Side-chain swaps in a nanobody against a DUF1488 protein

The starting design is a 121-residue nanobody modelled against a DUF1488 domain-containing protein from Rhodopseudomonas, where it lies across strands, loops and a short stretch of helix.

Target sequence: MAFTSGSFQGYDEDRSVVLFSMINGDSEVPCAISADAMDFIDGAKRTAPAQREQQFMRLRASIESRAERKFARAELEGRPAGIILRSIDFR

Starting nanobody: EVQLVESGGGTVQPGGSLRLSCEVSGTTVDTYILGWDRQAPGKQRELVATIYRGGLTAYADSVKGRFAISRDKDKNTVYLEMNNLKPEDTAVYYCDVNESLISLSDDGVSWGQGTQVTVSS

Here is the predicted structure of the unmutated complex.
């Protein structure tokens, strides 16, 4: 079953991550991407917290493609188990 | 307050089977993402299986095809069916229950003492 876009769930400034989800059938899989990873993809140096949602939406296709790949490889992390993307995942 | 009670562990021979149970109280099993972890002596705790709210399951490569996670809404219980058990499966098994978004630096709380599974000849 293929993954599709879920929801943008917010920017957690304390942890410097964007939280989002992806959908597989009726299941919602929790995901996160670090601010550093988004800046790496974007070529940015210091994106303001207020700009993180727009940045995510601009990069969404790349972010979601990599999340799907990690899920297919069973590279799950966290509690609940989900997909966490960091700069290394885009090198 | 969510409480979890794991049971069903024991000693079996290689190739044997066990079914672990996790009784959940304080919430319902269909509103949370549920999972099983394990920790063998001298090793780090590792993810074994997860069941998402809509029924999607995911497994560690080491158990794929041998273990099955499931839930029963009427009994408010999560199960882990373990088949074709190997000595490498020896560990304390823990269930976990999580409602919210993924945590990057903090794992779910261990609920109780877990249940011991020992696979020996």
């Amino acid at each position: 079953m293929a993954f599709t876009s879920g929801s943008f769930q917010g920017y957690d400034e304390d942890r410097s991550v964007v939280l989002f989800s992806m959908i597989n059938g009726d299941s919602e899989v929790p995901c996160a991407i670090s601010a550093d990873a988004m800046d790496f993809i974007d070529g940015a140096k210091r994106t303001a917290p207020a700009q993180r949602e727009q940045q995510f939406m601009r990069l969404r296709a790349s972010i979601e493609s990599r999340a799907e790949r990690k899920f297919a490889r069973a590279e799950l992390e966290g509690r609940p188990a989900g997909i966490i993307l960091r700069s290394i995942d885009f090198r | 307050e969510v409480q979890l009670v794991e049971s069903g562990g024991g000693t079996v021979q290689p190739g044997g089977s066990l079914r672990l149970s996790c009784e959940v109280s304080g919430t319902t099993v269909d509103t949370y993402i549920l999972g099983w972890d394990r920790q063998a002596p001298g090793k780090q705790r590792e993810l074994v299986a997860t069941i998402y709210r809509g029924g999607l399951t995911a497994y560690a490569d080491s158990v794929k095809g041998r273990f099955a996670i499931s839930r029963d809404k009427d009994k408010n219980t999560v199960y882990l069916e373990m088949n074709n058990l190997k000595p490498e499966d020896t560990a304390v098994y823990y269930c976990d229950v999580n409602e919210s978004l993924i945590s990057l630096s903090d794992d779910g709380v261990s609920w109780g003492q877990g249940t011991q599974v020992t696979v020996s000849s």

Numbering is sequential along each chain and follows no antibody scheme. Residues belong to the binder unless assigned to the target. All structures and binding changes are computational predictions, unconfirmed by measurement.

In CDR2, Tyr52 rests against target Val29, Pro30 and Phe71, while Gly55 and Leu56 hydrogen-bond through their backbones to target Ser27. Ile33, Leu47, Thr50 and Asn98 gather around the target loop that includes Arg79, Pro80 and Ala81. Target Arg79 forms a salt bridge with framework Asp37 but also lies near the like charge of Arg45. In CDR3, Leu104 reaches target Ile84. Each mutant is built on and compared with the template, meaning the best design so far.

Suppose L56Y and L101N were present. Would the nanobody become a poorer binder?

Result: Yes, it is predicted to be poorer, and the template stays. Leu56 lies against target Asn24, Ser27 and Phe71, while Leu101 in CDR3 only grazes target Gln9. The mutant cannot be placed reliably. Tyrosine may be too bulky for the leucine's site, but this pair does not separate the two effects.

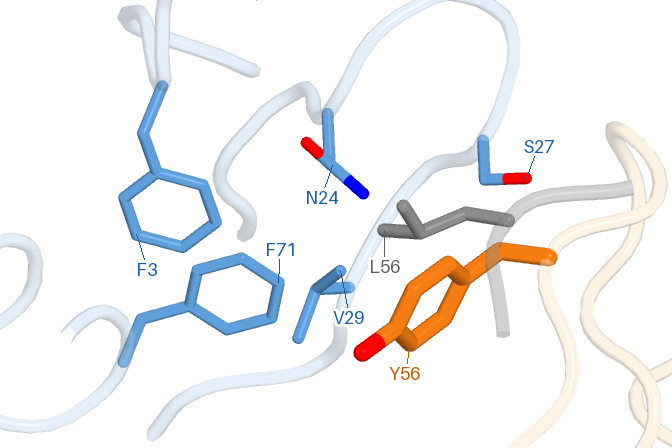
L56Y near target Phe3, Asn24, Ser27 and Phe71, with the old side chain gray, the new one orange and target residues blue. Only one of the repeated predictions is pictured each time, with dashes for its possible hydrogen bonds; the description keeps to bonds found in a majority of the models.

What do G54S, N98Q, L101M and I102W together do to binding?

Result: They impair predicted binding and are dropped. In the template, Gly54 of CDR2 skims target Asp26 and Ser27. In CDR3, Asn98 meets target Pro80, Leu101 brushes target Gln9, and Ile102 has no lasting partner. The mutant's position is uncertain, so contacts cannot show which swap does the harm.

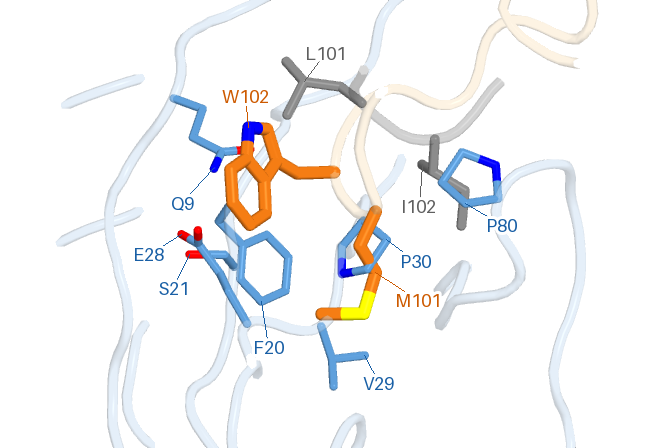
I102W and L101M laid onto the template's pose, near target Gln9, Phe20, Pro30 and Pro80.

Do I102R and D106G, both in CDR3, reduce affinity for the target?

Result: No, computed affinity seems to increase greatly, and this mutant becomes the template. Neither old residue has a steady partner, nor does Arg102, but Gly106 forms a backbone-to-backbone hydrogen bond with target Arg79. Elsewhere, Leu47 gains contact with target Arg79, Leu56 reaches target Phe3, and the Ser103 backbone bonds to target Arg15. Glycine's flexibility may let CDR3 settle against the target loop, although neither swap is tested alone.

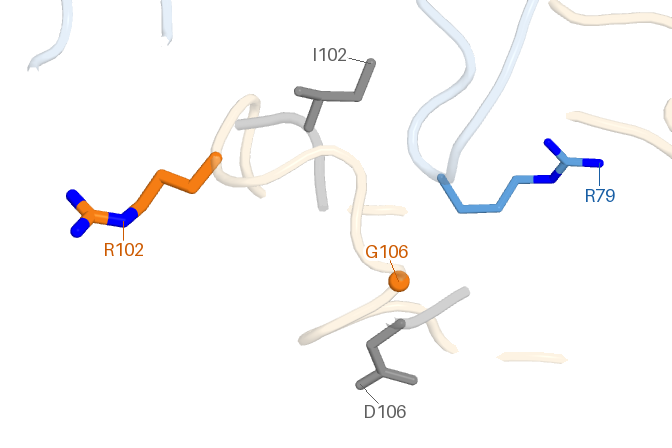
I102R and D106G with target Arg79, the earlier binder laid onto the mutant's pose.

Would N98Q alone help or hurt the interaction?

Result: Neither, really. Predicted binding is about the same, and the template keeps Asn98. The longer glutamine still meets target Pro80 and adds a hydrogen bond to the backbone of target Ala81. Ala58 and Arg102 also gain contacts, while Leu47, Ser103 and Leu104 lose some, so the changes plausibly cancel.

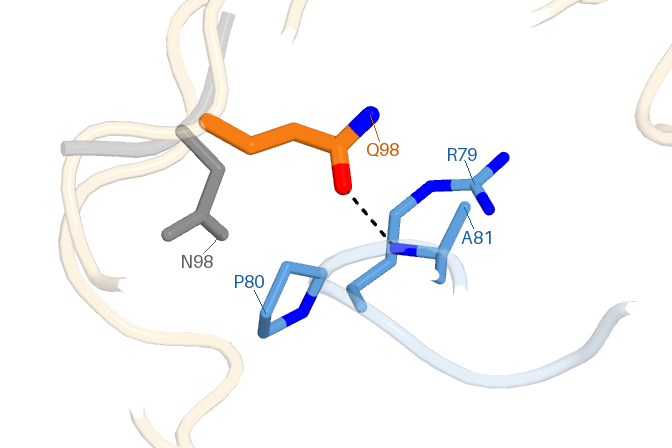
N98Q beside target Arg79, Pro80 and Ala81.

Suppose the template carried L104N and G106K. Would it become a poorer binder?

Result: Yes, a far poorer one by prediction, so neither is kept. Leu104 now nestles among target Pro30, Cys31, Ala32, Gly82 and Ile84, and its backbone bonds to that of target Arg79. Asn104 trades all this for a backbone bond to target Arg15. Lys106 loses the glycine's bond to target Arg79, and CDR2 loses some contacts too. A polar amide probably suits the largely nonpolar patch badly, and lysine may disturb the loop's close approach.

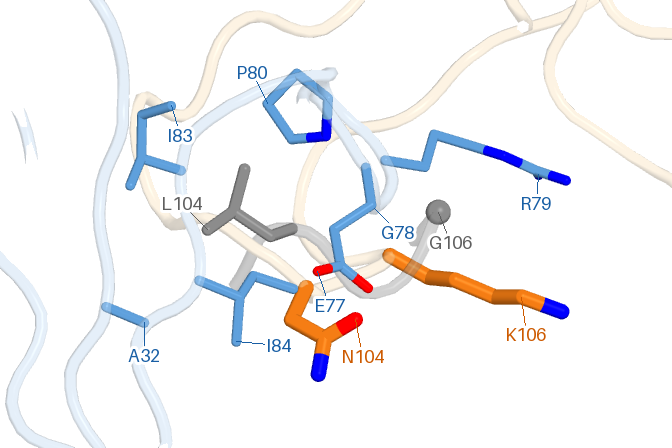
L104N and G106K with target Ala32, Glu77, Arg79 and Ile84.

What happens to binding with T50S and G106S?

Result: Modelled binding is greatly impaired, and the template stands. Thr50 in CDR2 touches target Ala81 and Gly106 bonds to target Arg79, but the mutant has no dependable placement. Serine removes a methyl group at 50 and restricts the backbone at 106, and either change could be responsible.

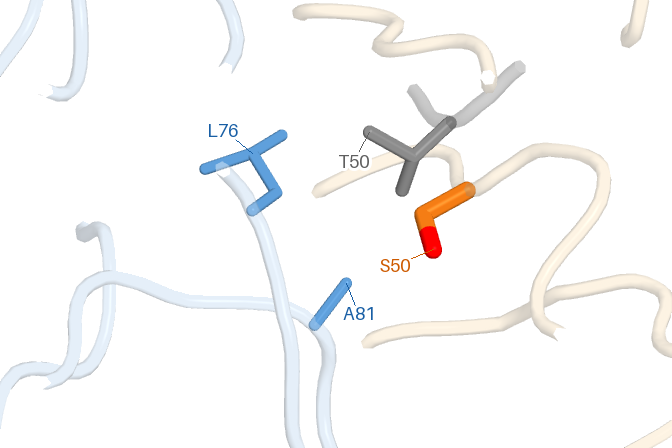
T50S near target Leu76 and Ala81.

Does S100N reduce the nanobody's affinity?

Result: No, predicted affinity seems to increase, and Asn100 joins the template. Both serine and asparagine at this CDR3 position make only glancing contact with target Pro80. Nearby Asn98 gains contact with target Arg79, which suggests an indirect effect on loop shape. The swapped residue's own contacts do not explain the gain.

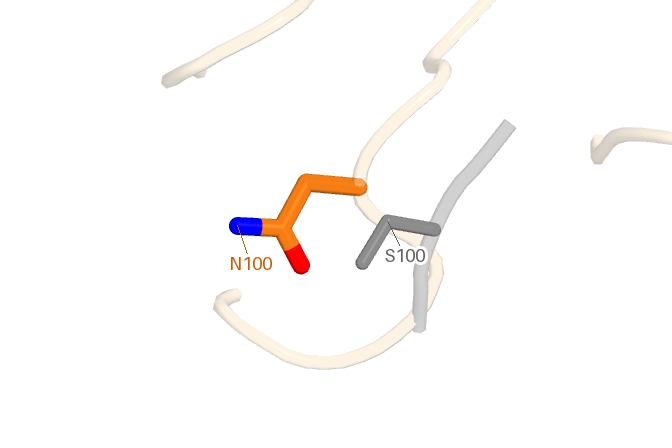
S100N, with no target residue close enough to be drawn.

Would S103R help or hurt the interaction?

Result: It is predicted to hurt badly, so Ser103 stays. The backbone of this CDR3 serine hydrogen-bonds to target Arg15, and no trustworthy complex emerges with arginine. A long, positive side chain may crowd the loop or repel that target arginine.

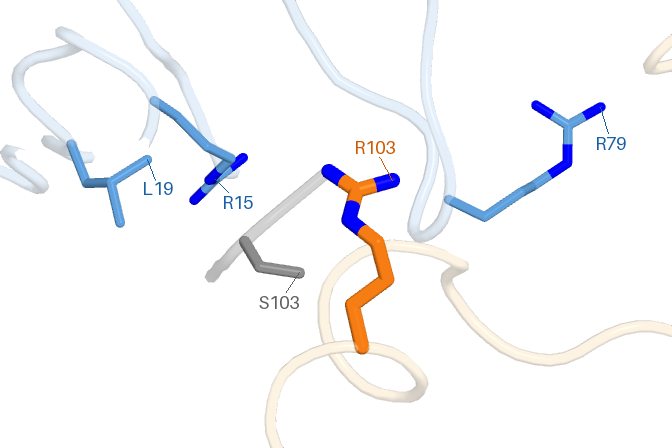
S103R laid onto the template's pose, with target Arg15, Leu19 and Arg79.

Suppose T50D, N98Q, L101Y and L104V were introduced together. Would the result be a poorer binder?

Result: Yes, a much poorer one in the model, and the set is discarded. In the template, Thr50 meets target Ala81, Asn98 engages target Arg79 and Pro80, Leu101 is peripheral, and Leu104 fills its nonpolar patch. The new contacts cannot be read reliably. Aspartate may bury a charge and valine may fall short of leucine's reach. N98Q, roughly neutral in an earlier template, is a less likely cause.

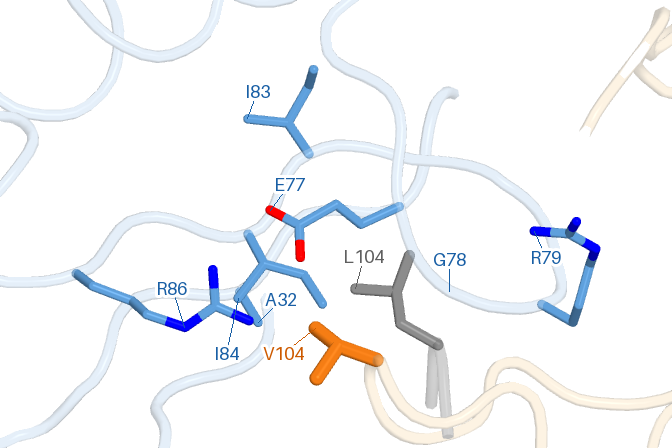
L104V laid onto the template's pose, near target Ala32, Arg79, Ile83 and Ile84.

What do the CDR3 swaps S105N and V109T do to binding?

Result: They enhance predicted binding, and both are carried forward. Ser105 only brushes target Arg15 and Arg79, whereas Asn105 lies against the former and bonds backbone to backbone with the latter. Val109 has no steady partner, while Thr109 lightly touches target Arg79, and Asn98 stops leaning on that arginine. The polar replacements plausibly suit this charged surface, but their separate shares are unknown.

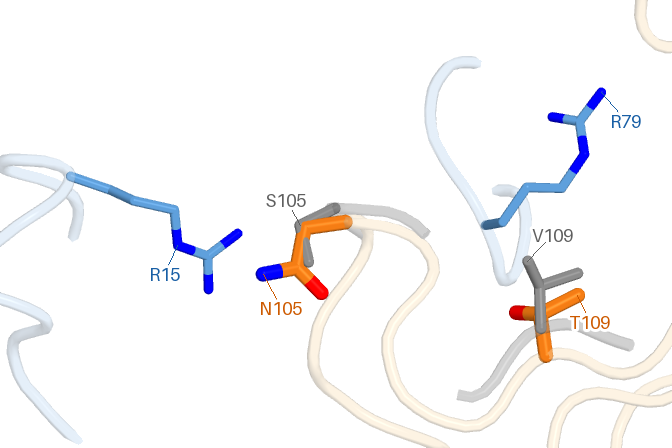
S105N and V109T with target Arg15 and Arg79.

Does R102L reduce affinity for the target?

Result: Yes, computed affinity seems to fall sharply, so Arg102 remains. In this template the arginine lies along target Gln9, whereas leucine contacts target Leu19 instead. Ser103 and Asn105 lose their holds on target Arg15, and Leu104 loses target Gly82. The new hydrophobic contact may pull the neighbouring CDR3 residues out of position.

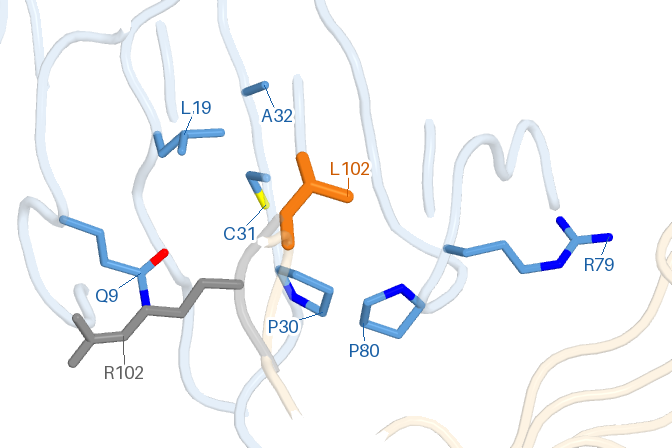
R102L with target Gln9, Leu19, Pro30 and Arg79.

Would T109S help or hurt the interaction?

Result: It is expected to hurt greatly, and Thr109 is retained. Threonine only grazes target Arg79, yet the serine mutant cannot be positioned with confidence. So light a contact does not explain the loss. Threonine and the earlier valine both branch at the beta carbon, a shape that may support the base of CDR3.

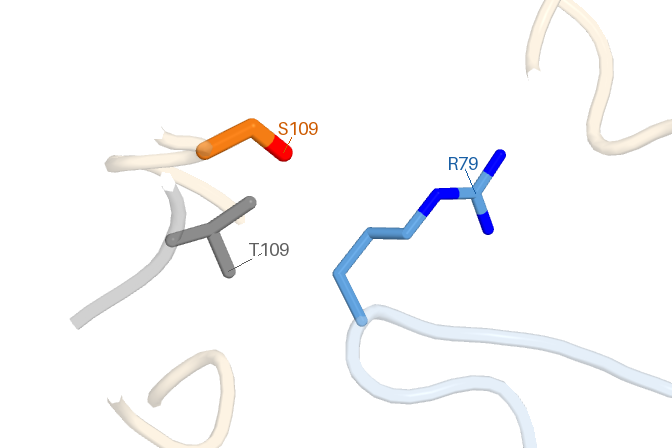
T109S laid onto the template's pose, beside target Arg79.

Suppose G54Q and T109E were present. Would the nanobody bind more poorly?

Result: Yes, far more poorly by prediction, and the template is unchanged. Gly54 now hydrogen-bonds through its backbone to target Ser27, and Thr109 sits at the edge of target Arg79. Glutamate could in principle pair with that arginine, but no reliable arrangement is found. The CDR2 turn may need glycine, position 109 may need branching, or both.

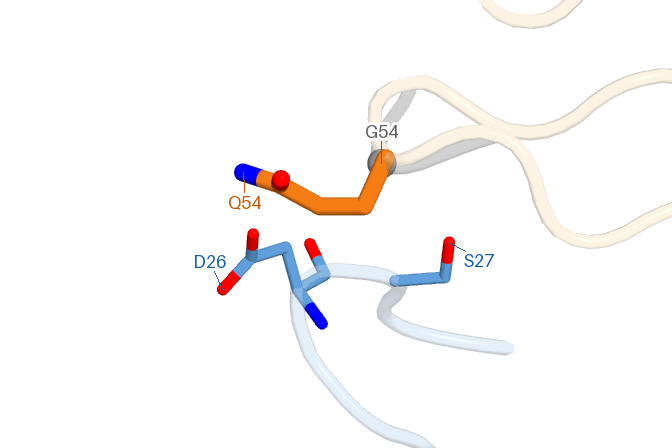
G54Q laid onto the template's pose, near target Asp26 and Ser27.

What does L56Y do to binding on its own?

Result: It severely impairs modelled binding, so Leu56 stays. Tyrosine keeps the backbone bond to target Ser27 and the contacts with target Asn24 and Phe71, but loses leucine's fit against target Phe3 and Ser27. Tyr52 also parts from target Phe71, and Leu47 from target Leu76 and Ala81. The larger, rigid ring probably displaces this face of the nanobody.

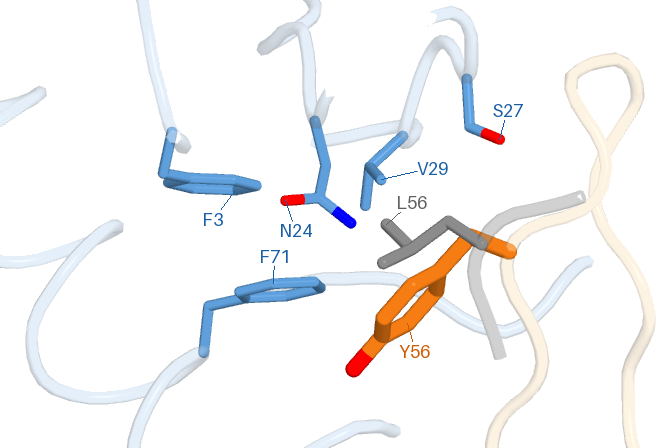
L56Y among target Phe3, Asn24, Ser27, Val29 and Phe71.

Do T50E and L101R reduce the nanobody's affinity?

Result: Yes, predicted affinity seems to drop steeply, and neither is adopted. Thr50 sits against target Ala81, while Leu101 skims target Pro30 and Pro80. The mutant's placement is unresolved. Both swaps put charges beside nonpolar residues, which may cost them water without supplying a partner.

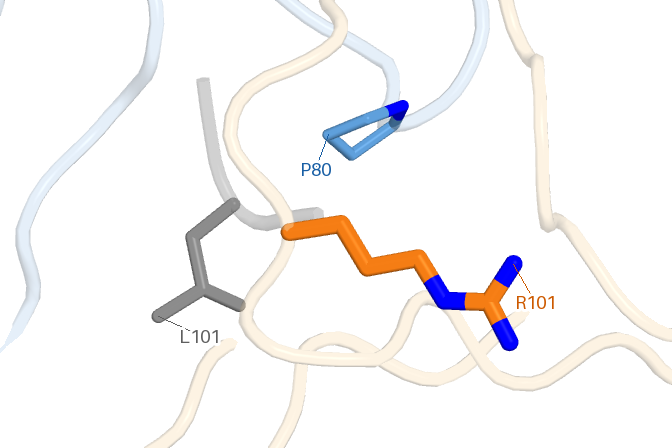
L101R laid onto the template's pose, near target Pro80.

Would D30S, T31K, Y32N and N98S together help or hurt?

Result: They are predicted to help, and this mutant becomes the template. The three CDR1 positions have no steady target contact before or after. The smaller Ser98 keeps asparagine's contact with target Pro80, and Thr109 now rests against target Arg79. Serine may make room there, or CDR1 may act indirectly, but the contacts do not settle which swap matters.

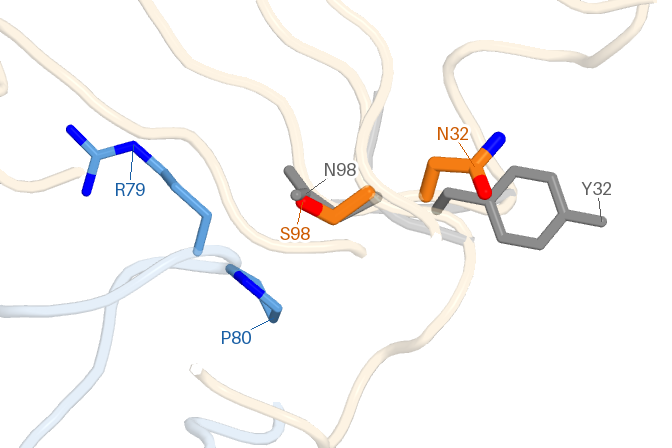
N98S and Y32N with target Arg79 and Pro80.

This last template is the best design overall, with a confidently modelled interface and far better predicted binding than the start. It carries D30S, T31K, Y32N, N98S, S100N, I102R, S105N, D106G and V109T.

Final nanobody: EVQLVESGGGTVQPGGSLRLSCEVSGTTVSKNILGWDRQAPGKQRELVATIYRGGLTAYADSVKGRFAISRDKDKNTVYLEMNNLKPEDTAVYYCDVSENLRSLNGDGTSWGQGTQVTVSS

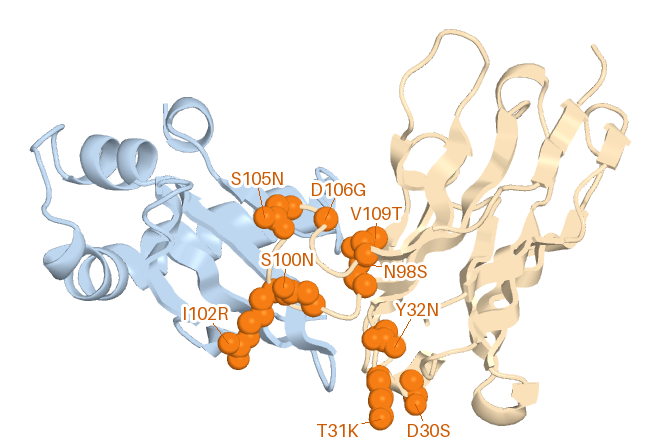
The whole final complex, with the target pale blue, the binder pale orange and side chains that differ from the start as orange spheres.

The predictions favor a binder that surrounds target Arg79. Asp37 and Asp96 supply salt bridges, Leu47, Thr109 and Trp111 lie against it, and the backbones of Leu104, Asn105 and Gly106 bond to its backbone. In CDR3 they favor leucine at 104 for the nonpolar patch, arginine at 102 alongside target Gln9, compact polar residues at 103 and 105 by target Arg15, and glycine at 106. Asparagine at 100 and threonine at 109 each fare better than serine, while position 98 accepts several neutral polar side chains.

In CDR2, the favored design keeps threonine at 50 against target Ala81, aromatic Tyr52 and aliphatic Leu56 against target Phe71, and glycines at 54 and 55 beside target Ser27. The swaps most clearly disfavored, each tested alone, are L56Y, R102L, S103R and T109S. Charges at 50 and replacements of Gly54, Leu101, Leu104 or Gly106 also look worth avoiding, although those predictions come only from combined swaps.